Q: What surface of the target does this minibinder cover?

A: The target is a PTS EIIA type-2 domain-containing protein from Bacillales. The binder lays its strands across a patch of helices, loops and strand, where hydrophobic side chains sit among positively charged ones.

Q: Here is the target sequence: MEVRDVIDREAIQLDISVQSREDVLQRMAGQLEASGVLKDKEAYLEAVRAREEQGTTAIGFDVAIPHGKSEGVARSAVAFARLPESIDWSGSGDEARLIFLIAVPKEQAGNEHLQILAALSRKLMHEDFREKLSSAGSPEEVLQALDA

And the starting binder: RDRDRDRDRVRSATVYIEDDDGRRWRRDVDDLDDLEDPRDVLRDAAREFFRRRGLDRDKRILLLDVDYDVGEGYMAVQNRATGREYEFELYYN

Predicted starting complex, target first:
């Protein structure tokens, strides 16, 4: 499976001005709701917060991968946001400015949740991929980086 | 006789390991009971993998996630002693 298959241009928001993890999640989930991915945004965000409480999704490298499997999700999707400045994602000093939000329906058979997470993590382990995200001038450039 | 089927459900799992150069390993894990947390299965697999290679020091778990509905898990680990990054994927058989 490819991450490009589950991320739309509209789900890419570059240099958004936010001050907290909650603001980032609200902005990114708001877009997913507007595009029809979320049928219950609040249920989805509760799943994301519950997952984050089990251990931060800040993976280092200034990246976080918040995610949730929820009945509030109509179809699998990924959103991306870049922040102009890193924020404390974990509340304990784990910073992030490149944010991938993953939404997966709860009733799905199979392992799509972990497939998306693994595919994205593989790309994010490479410095050249992270640099392309950091320097992207448009959503199209982000999509091109995911295609590579 | 149907009750005997529940007693025979000793779980086994496979952990697939890949490093940031694409090198791959496989670890079969047998005799798992139903109460064992998949997160601990992944942590134990990583501990043993690095111990066998003399790299058990300076590990950092970057991400650890389990899908309890399908019995699968994912863990990304950085070995700080070598700078290498590894992915561990857990699948129950």
């Amino acid at each position: 499976m490819e991450v490009r298959d589950v991320i739309d241009r509209e789900a890419i928001q570059l240099d958004i001005s936010v001050q907290s993890r909650e603001d980032v999640l609200q902005r990114m989930a708001g877009q997913l709701e507007a595009s029809g991915v979320l049928k219950d945004k609040e249920a989805y965000l509760e799943a994301v917060r519950a997952r984050e409480e089990q251990g931060t999704t800040a993976i280092g490298f200034d990246v976080a991968i918040p995610h949730g499997k929820s009945e509030g999700v109509a179809r699998s999707a990924v959103a991306f946001a870049r922040l102009p400045e890193s924020i404390d994602w974990s509340g304990s000093g784990d910073e992030a400015r490149l944010i991938f939000l993953i939404a997966v329906p709860k009733e799905q058979a199979g392992n799509e949740h972990l497939q998306i997470l693994a595919a994205l993590s593989r790309k994010l382990m490479h410095e050249d991929f992270r640099e392309k995200l950091s320097s992207a001038g448009s959503p199209e450039e982000v999509l091109q980086a995911l295609d590579a | 006789r149907d009750r005997d089927r529940d007693r025979d459900r000793v779980r086994s799992a496979t952990v697939y390991i890949e490093d940031d150069d694409g090198r791959r390993w496989r670890r079969d894990v047998d005799d798992l009971d139903d109460l064992e947390d998949p997160r601990d299965v992944l942590r134990d697999a990583a501990r043993e993998f690095f111990r066998r290679r003399g790299l058990d020091r300076d590990k950092r778990i970057l991400l650890l996630d389990v899908d309890y509905d399908v019995g699968e898990g994912y863990m990304a680990v950085q070995n700080r002693a070598t700078g290498r990054e590894y992915e561990f994927e857990l699948y129950y058989n």

How is each step judged?

A: Against the baseline, the best design so far. All structures and outcomes here are computed predictions, untested by experiment.

Q: How does L63H+E72Q+E87R stack up against the starting binder?

A: Far behind in predicted binding. In the baseline's strands, L63 rests against target I59 and L117, E72 hydrogen-bonds to target N111, and E87 forms a salt bridge with target R122. The variant cannot be placed reliably. A polar histidine on a hydrophobic patch, or arginine facing arginine, could be responsible.

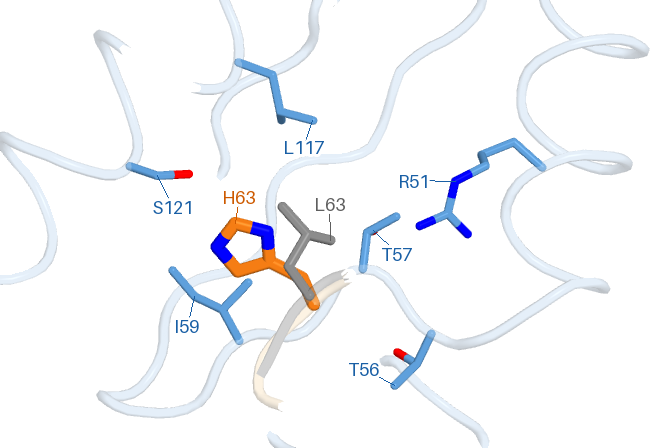
L63H, overlaid on the baseline pose near target I59 and L117, with the old side chain gray, the new one orange and target residues blue. Each close-up shows one of several predicted models, with close polar atoms joined by dashes; some don't hold up in repeat predictions, and the text doesn't count them.

Q: Does D69Q+V70Y+Y86L improve the fit to the target?

A: No, predicted binding worsens, with no dependable pose. In a binder loop, D69 pairs with target K69 and V70 grazes target G110, while strand residue Y86 makes no lasting contact. Losing the charge is one plausible cause.

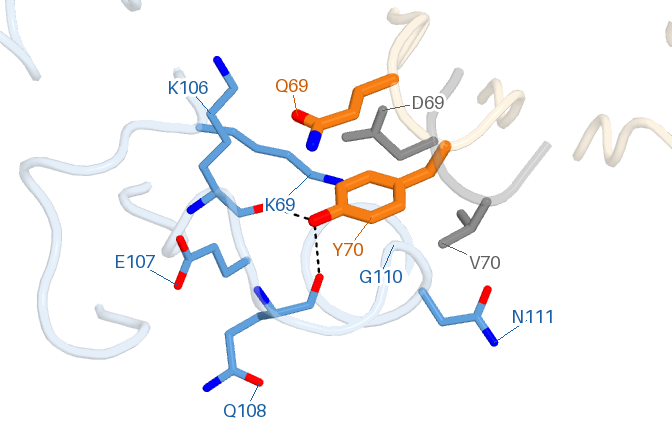
V70Y and D69Q near target K69, K106 and G110.

Q: Gain, loss or no change from L62D+E89A?

A: A large predicted loss, with the placement uncertain. Both strand residues start with only light contacts, L62 by target A58, I59 and F61, and E89 by target A118 and R122. Aspartate may suit the first, hydrophobic group poorly.

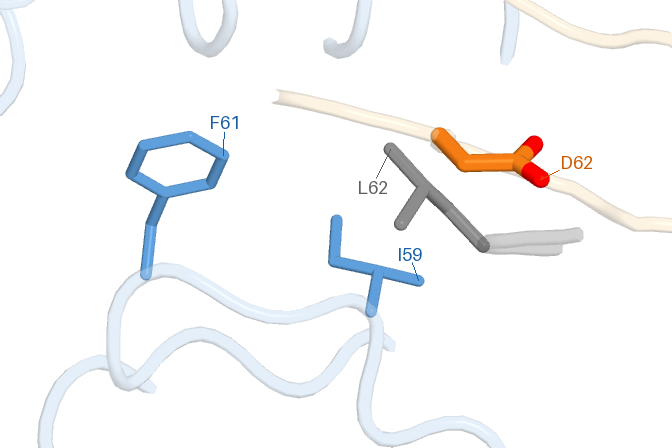
L62D beside target I59 and F61.

Q: Does D65L+V70S impair binding?

A: Yes, it is predicted to. The binder's strand residue D65 forms a salt bridge with target R51, hydrogen-bonds to target H67 and touches target L117. Leucine can make neither polar bond, but without a trustworthy pose or a separate test of the loop mutation, blame is tentative.

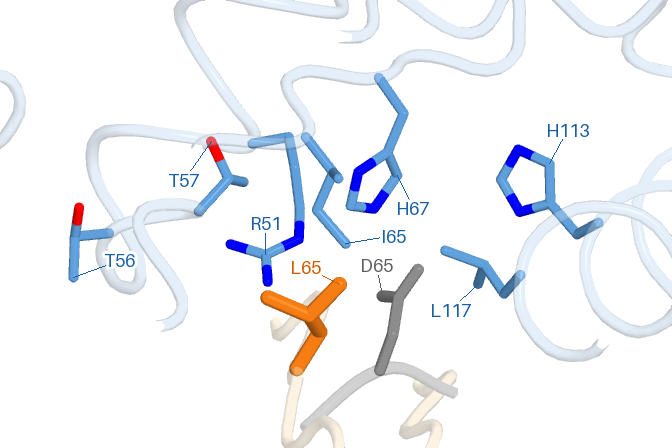
D65L among target R51, H67 and L117.

Q: Is R39L predicted to be the better binder?

A: No, predicted worse. R39, in the binder's helix, hydrogen-bonds to target Q54, which leucine's side chain cannot do. The variant has no clear pose, so the contacts leave the cause open.

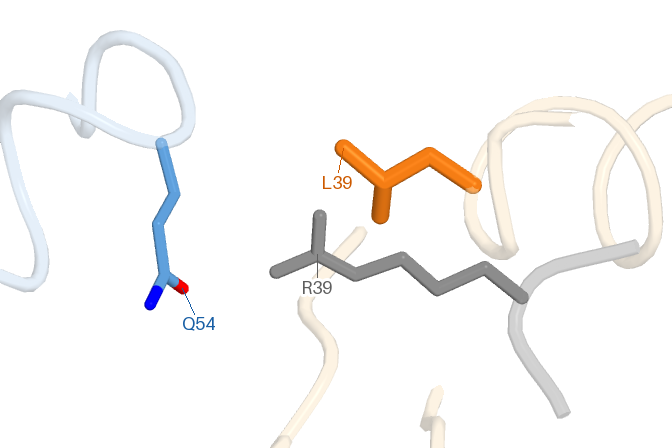
R39L beside target Q54.

Q: Does G73I+Y74I help, hurt or do neither?

A: It hurts predicted binding badly and leaves the pose unresolved. On a binder strand, Y74 lies across target L117, A118 and S121, and G73 skims target L114. Isoleucine may be a poor substitute for the broad ring, or may crowd the space beside glycine.

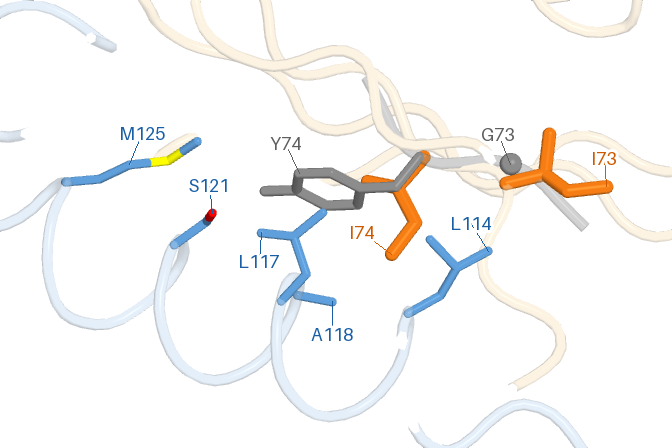
Y74I and G73I, overlaid on the baseline pose near target L114, L117, A118 and S121.

Q: How does R52E compare with the baseline?

A: Roughly level in predicted binding, so it is not kept. Neither side chain at this helix position steadily touches the target. Elsewhere, binder D67 gains contact with target H113 and binder Y74 a hydrogen bond to target S121, without evident benefit.

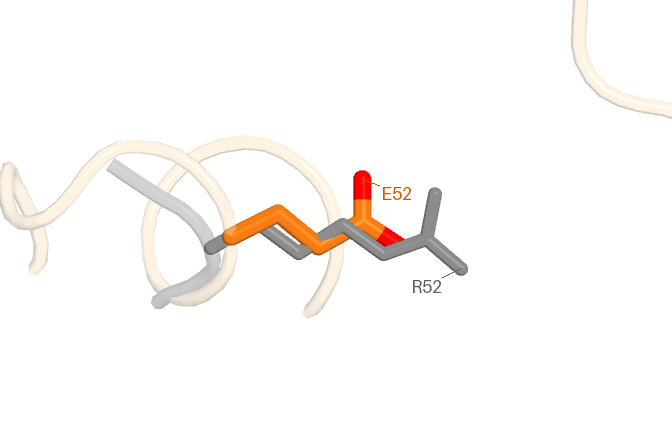
R52E, with no target residue close enough to draw.

Q: Does L62D+Y86M make the interface more complementary?

A: No, predicted binding worsens sharply, with no reliable pose. Binder Y86 has no steady contact to lose, while L62 borders target I59 and F61. Suspicion again falls on a charge beside hydrophobic residues, though L62D is not isolated.

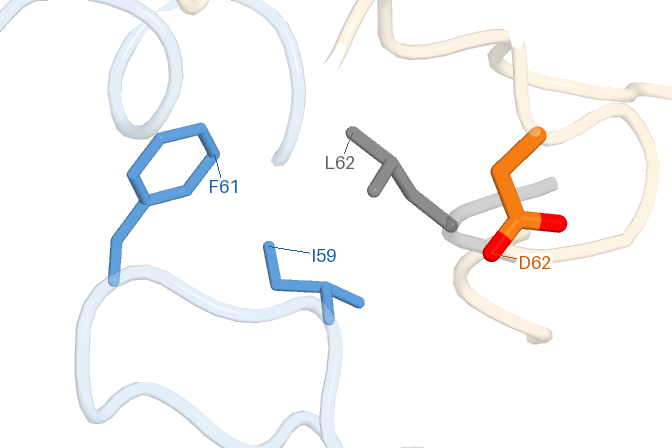
L62D, overlaid on the baseline pose beside target I59 and F61.

Q: Is L62V+D67K+V70N a gain, a loss or neither?

A: A large predicted loss, and the new contacts are uncertain. Binder L62 and V70 only brush the target, but strand residue D67 pairs with target K69 and leans on target L114. Lysine there would presumably turn attraction into repulsion.

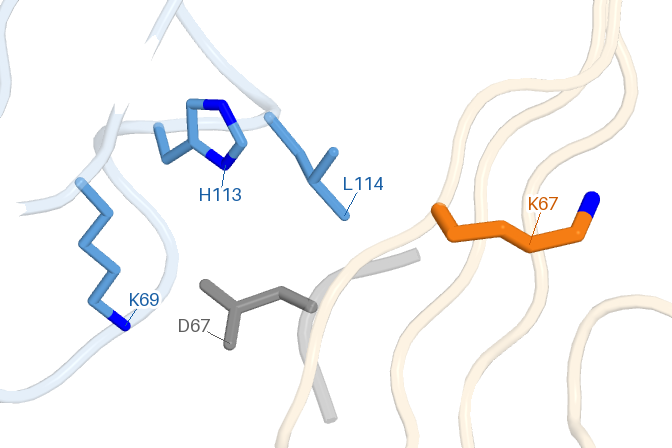
D67K, overlaid on the baseline pose near target K69, H113 and L114.

Q: Does D69E+G73K+Y91N weaken binding?

A: Yes, severely in the prediction, which finds no firm placement. Glutamate keeps the loop's charge opposite target K69 but reaches further. In the strands, G73K adds bulk and charge by target L114, and Y91N removes a ring grazing target N111. Any could contribute.

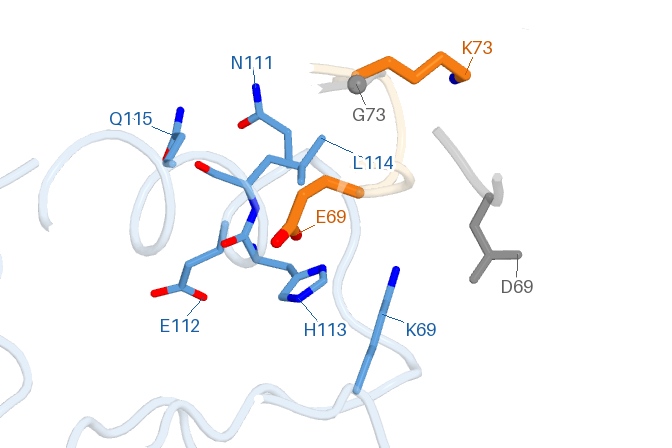
D69E and G73K, overlaid on the baseline pose near target K69, N111 and L114.

Q: Is R39H+E72Q expected to bind better?

A: No, predicted comparable, and the baseline stays. Binder H39 loses the hydrogen bond to target Q54, and Q72 still touches target N111 without bonding to it. Neither bond appears essential, so the lost bond alone probably does not explain R39L.

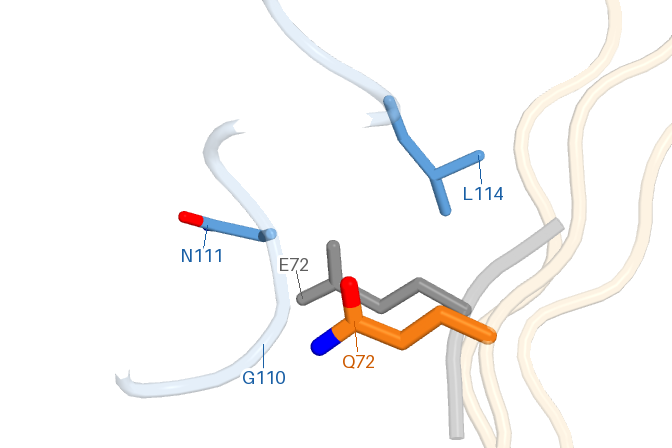
E72Q near target G110, N111 and L114.

Q: How would you rate D65H+V70H+Y74L?

A: It hurts predicted binding and gives no settled pose. Alongside the loop mutation, the binder loses both the acid facing target R51 and the ring covering target L117, A118 and S121. Their effects cannot be separated.

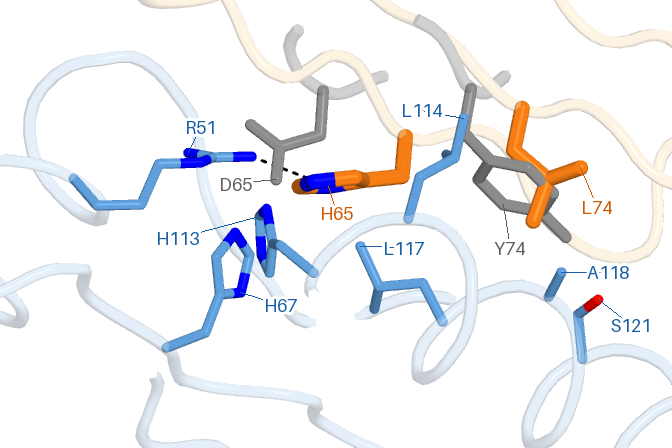
D65H and Y74L near target R51, H67, L117 and S121.

Q: Where does A76L+E89F stand against the baseline?

A: Far ahead in predicted binding, and it becomes the baseline. Binder A76 hardly reaches target M125, whereas L76 packs against it. E89 only skirts target A118 and R122, whereas F89 sits on that alanine. Larger hydrophobic side chains seem to fill space between the binder's strands and the target helix, though neither earns the credit alone.

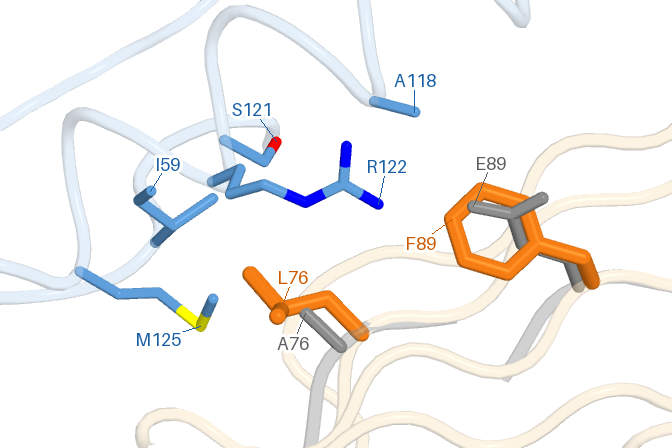
A76L and E89F near target A118, R122 and M125.

Q: Does E85D improve complementarity?

A: Predicted binding improves, and the mutation is carried forward. The contacts do not explain why. On its strand, E85 touches target F61 and M125, while the shorter D85 keeps only the methionine. Binder L62 also loses its packing against target I59, as does binder V70 against target G110.

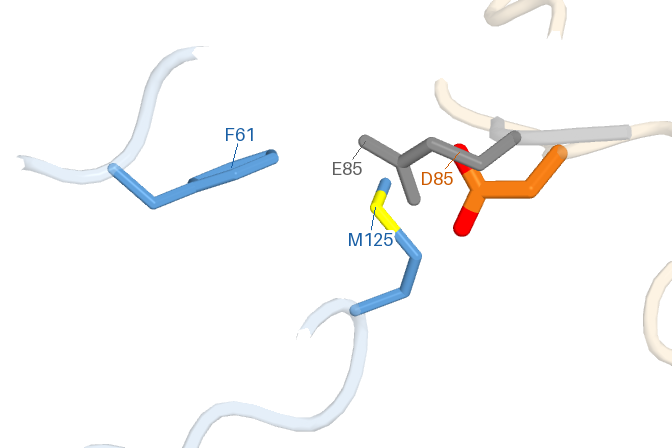
E85D near target F61 and M125.

Q: Gain, loss or no change from R52E on this baseline?

A: A predicted loss. The helix position still makes no steady target contact, and binder V70 regains contact with target G110, which hardly explains a decline. A mutation that is neutral in one background can cost something in another.

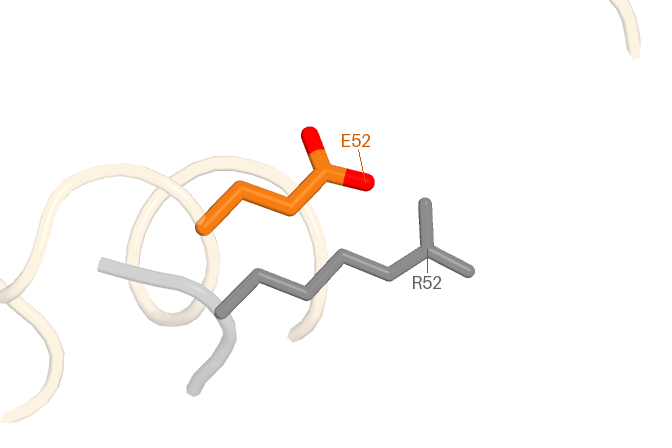
R52E, with no target residue within drawing range.

Q: Does D65T impair binding?

A: Yes, predicted binding falls steeply. Threonine on this strand hydrogen-bonds to target R51 and H67 and still touches target L117, but gives up the salt bridge to the arginine and the packing against the histidine. Those losses may matter in this background.

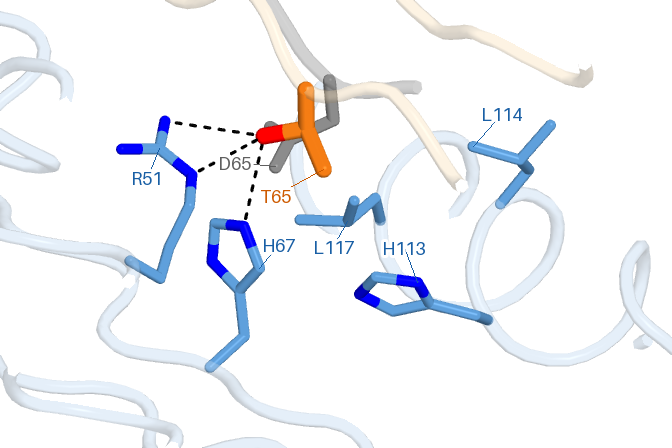
D65T among target R51, H67, L114 and L117.

Q: Is K59Y+D65T+D85S predicted to be the better binder?

A: Yes, predicted better, and all three strand mutations are kept. T65 again trades the salt bridge with target R51 for a hydrogen bond and keeps the bond to target H67, but now nestles against target H67, L114 and L117. Binder position 59 has no steady contact before or after, and S85 largely withdraws from target M125. The accompanying mutations may let threonine settle more snugly, though neither is isolated.

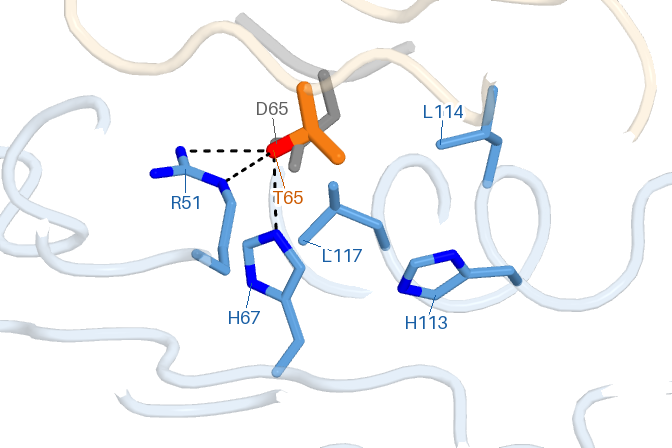
D65T with target R51, H67, L114 and L117 around it.

Q: Which design is best overall?

A: The one carrying K59Y+D65T+A76L+E85S+E89F relative to the start. It is predicted to bind far better, with a confidently modelled interface.

Its sequence is: RDRDRDRDRVRSATVYIEDDDGRRWRRDVDDLDDLEDPRDVLRDAAREFFRRRGLDRDYRILLLTVDYDVGEGYMLVQNRATGRSYEFFLYYN

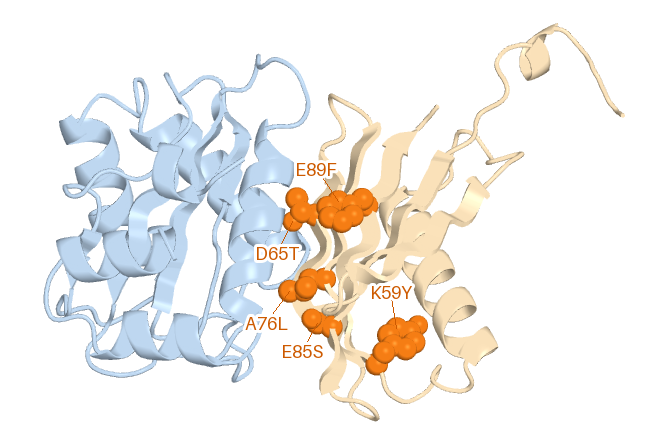
The final complex, with the target pale blue, the binder pale orange and side chains that differ from the start as orange spheres.

Q: What does this target want from a binder?

A: The predictions favor a hydrophobic strand face: binder L62 and L63 over target I59, aromatic Y74 across target L114, L117, A118 and S121, and L76 and F89 against target M125 and A118 respectively.

Around it, they favor acids opposite positive charges, with binder D67 and D69 at target K69, D69 also at target K106, and E87 at target R122. The backbone of binder L64 bonds to target R51, and polar E72 meets target N111. Binder position 65 seems to need a hydrogen-bonding partner for target R51 and H67: aspartate, or threonine when accompanied by K59Y+D85S.

The predictions disfavor R39L and, on the improved binder, R52E or D65T alone. Variants with aspartate at binder 62, histidine at 63, positive charge at 67 or 87, bulk at 73 or no ring at 74 also fare poorly, though those warnings rest on combined mutations.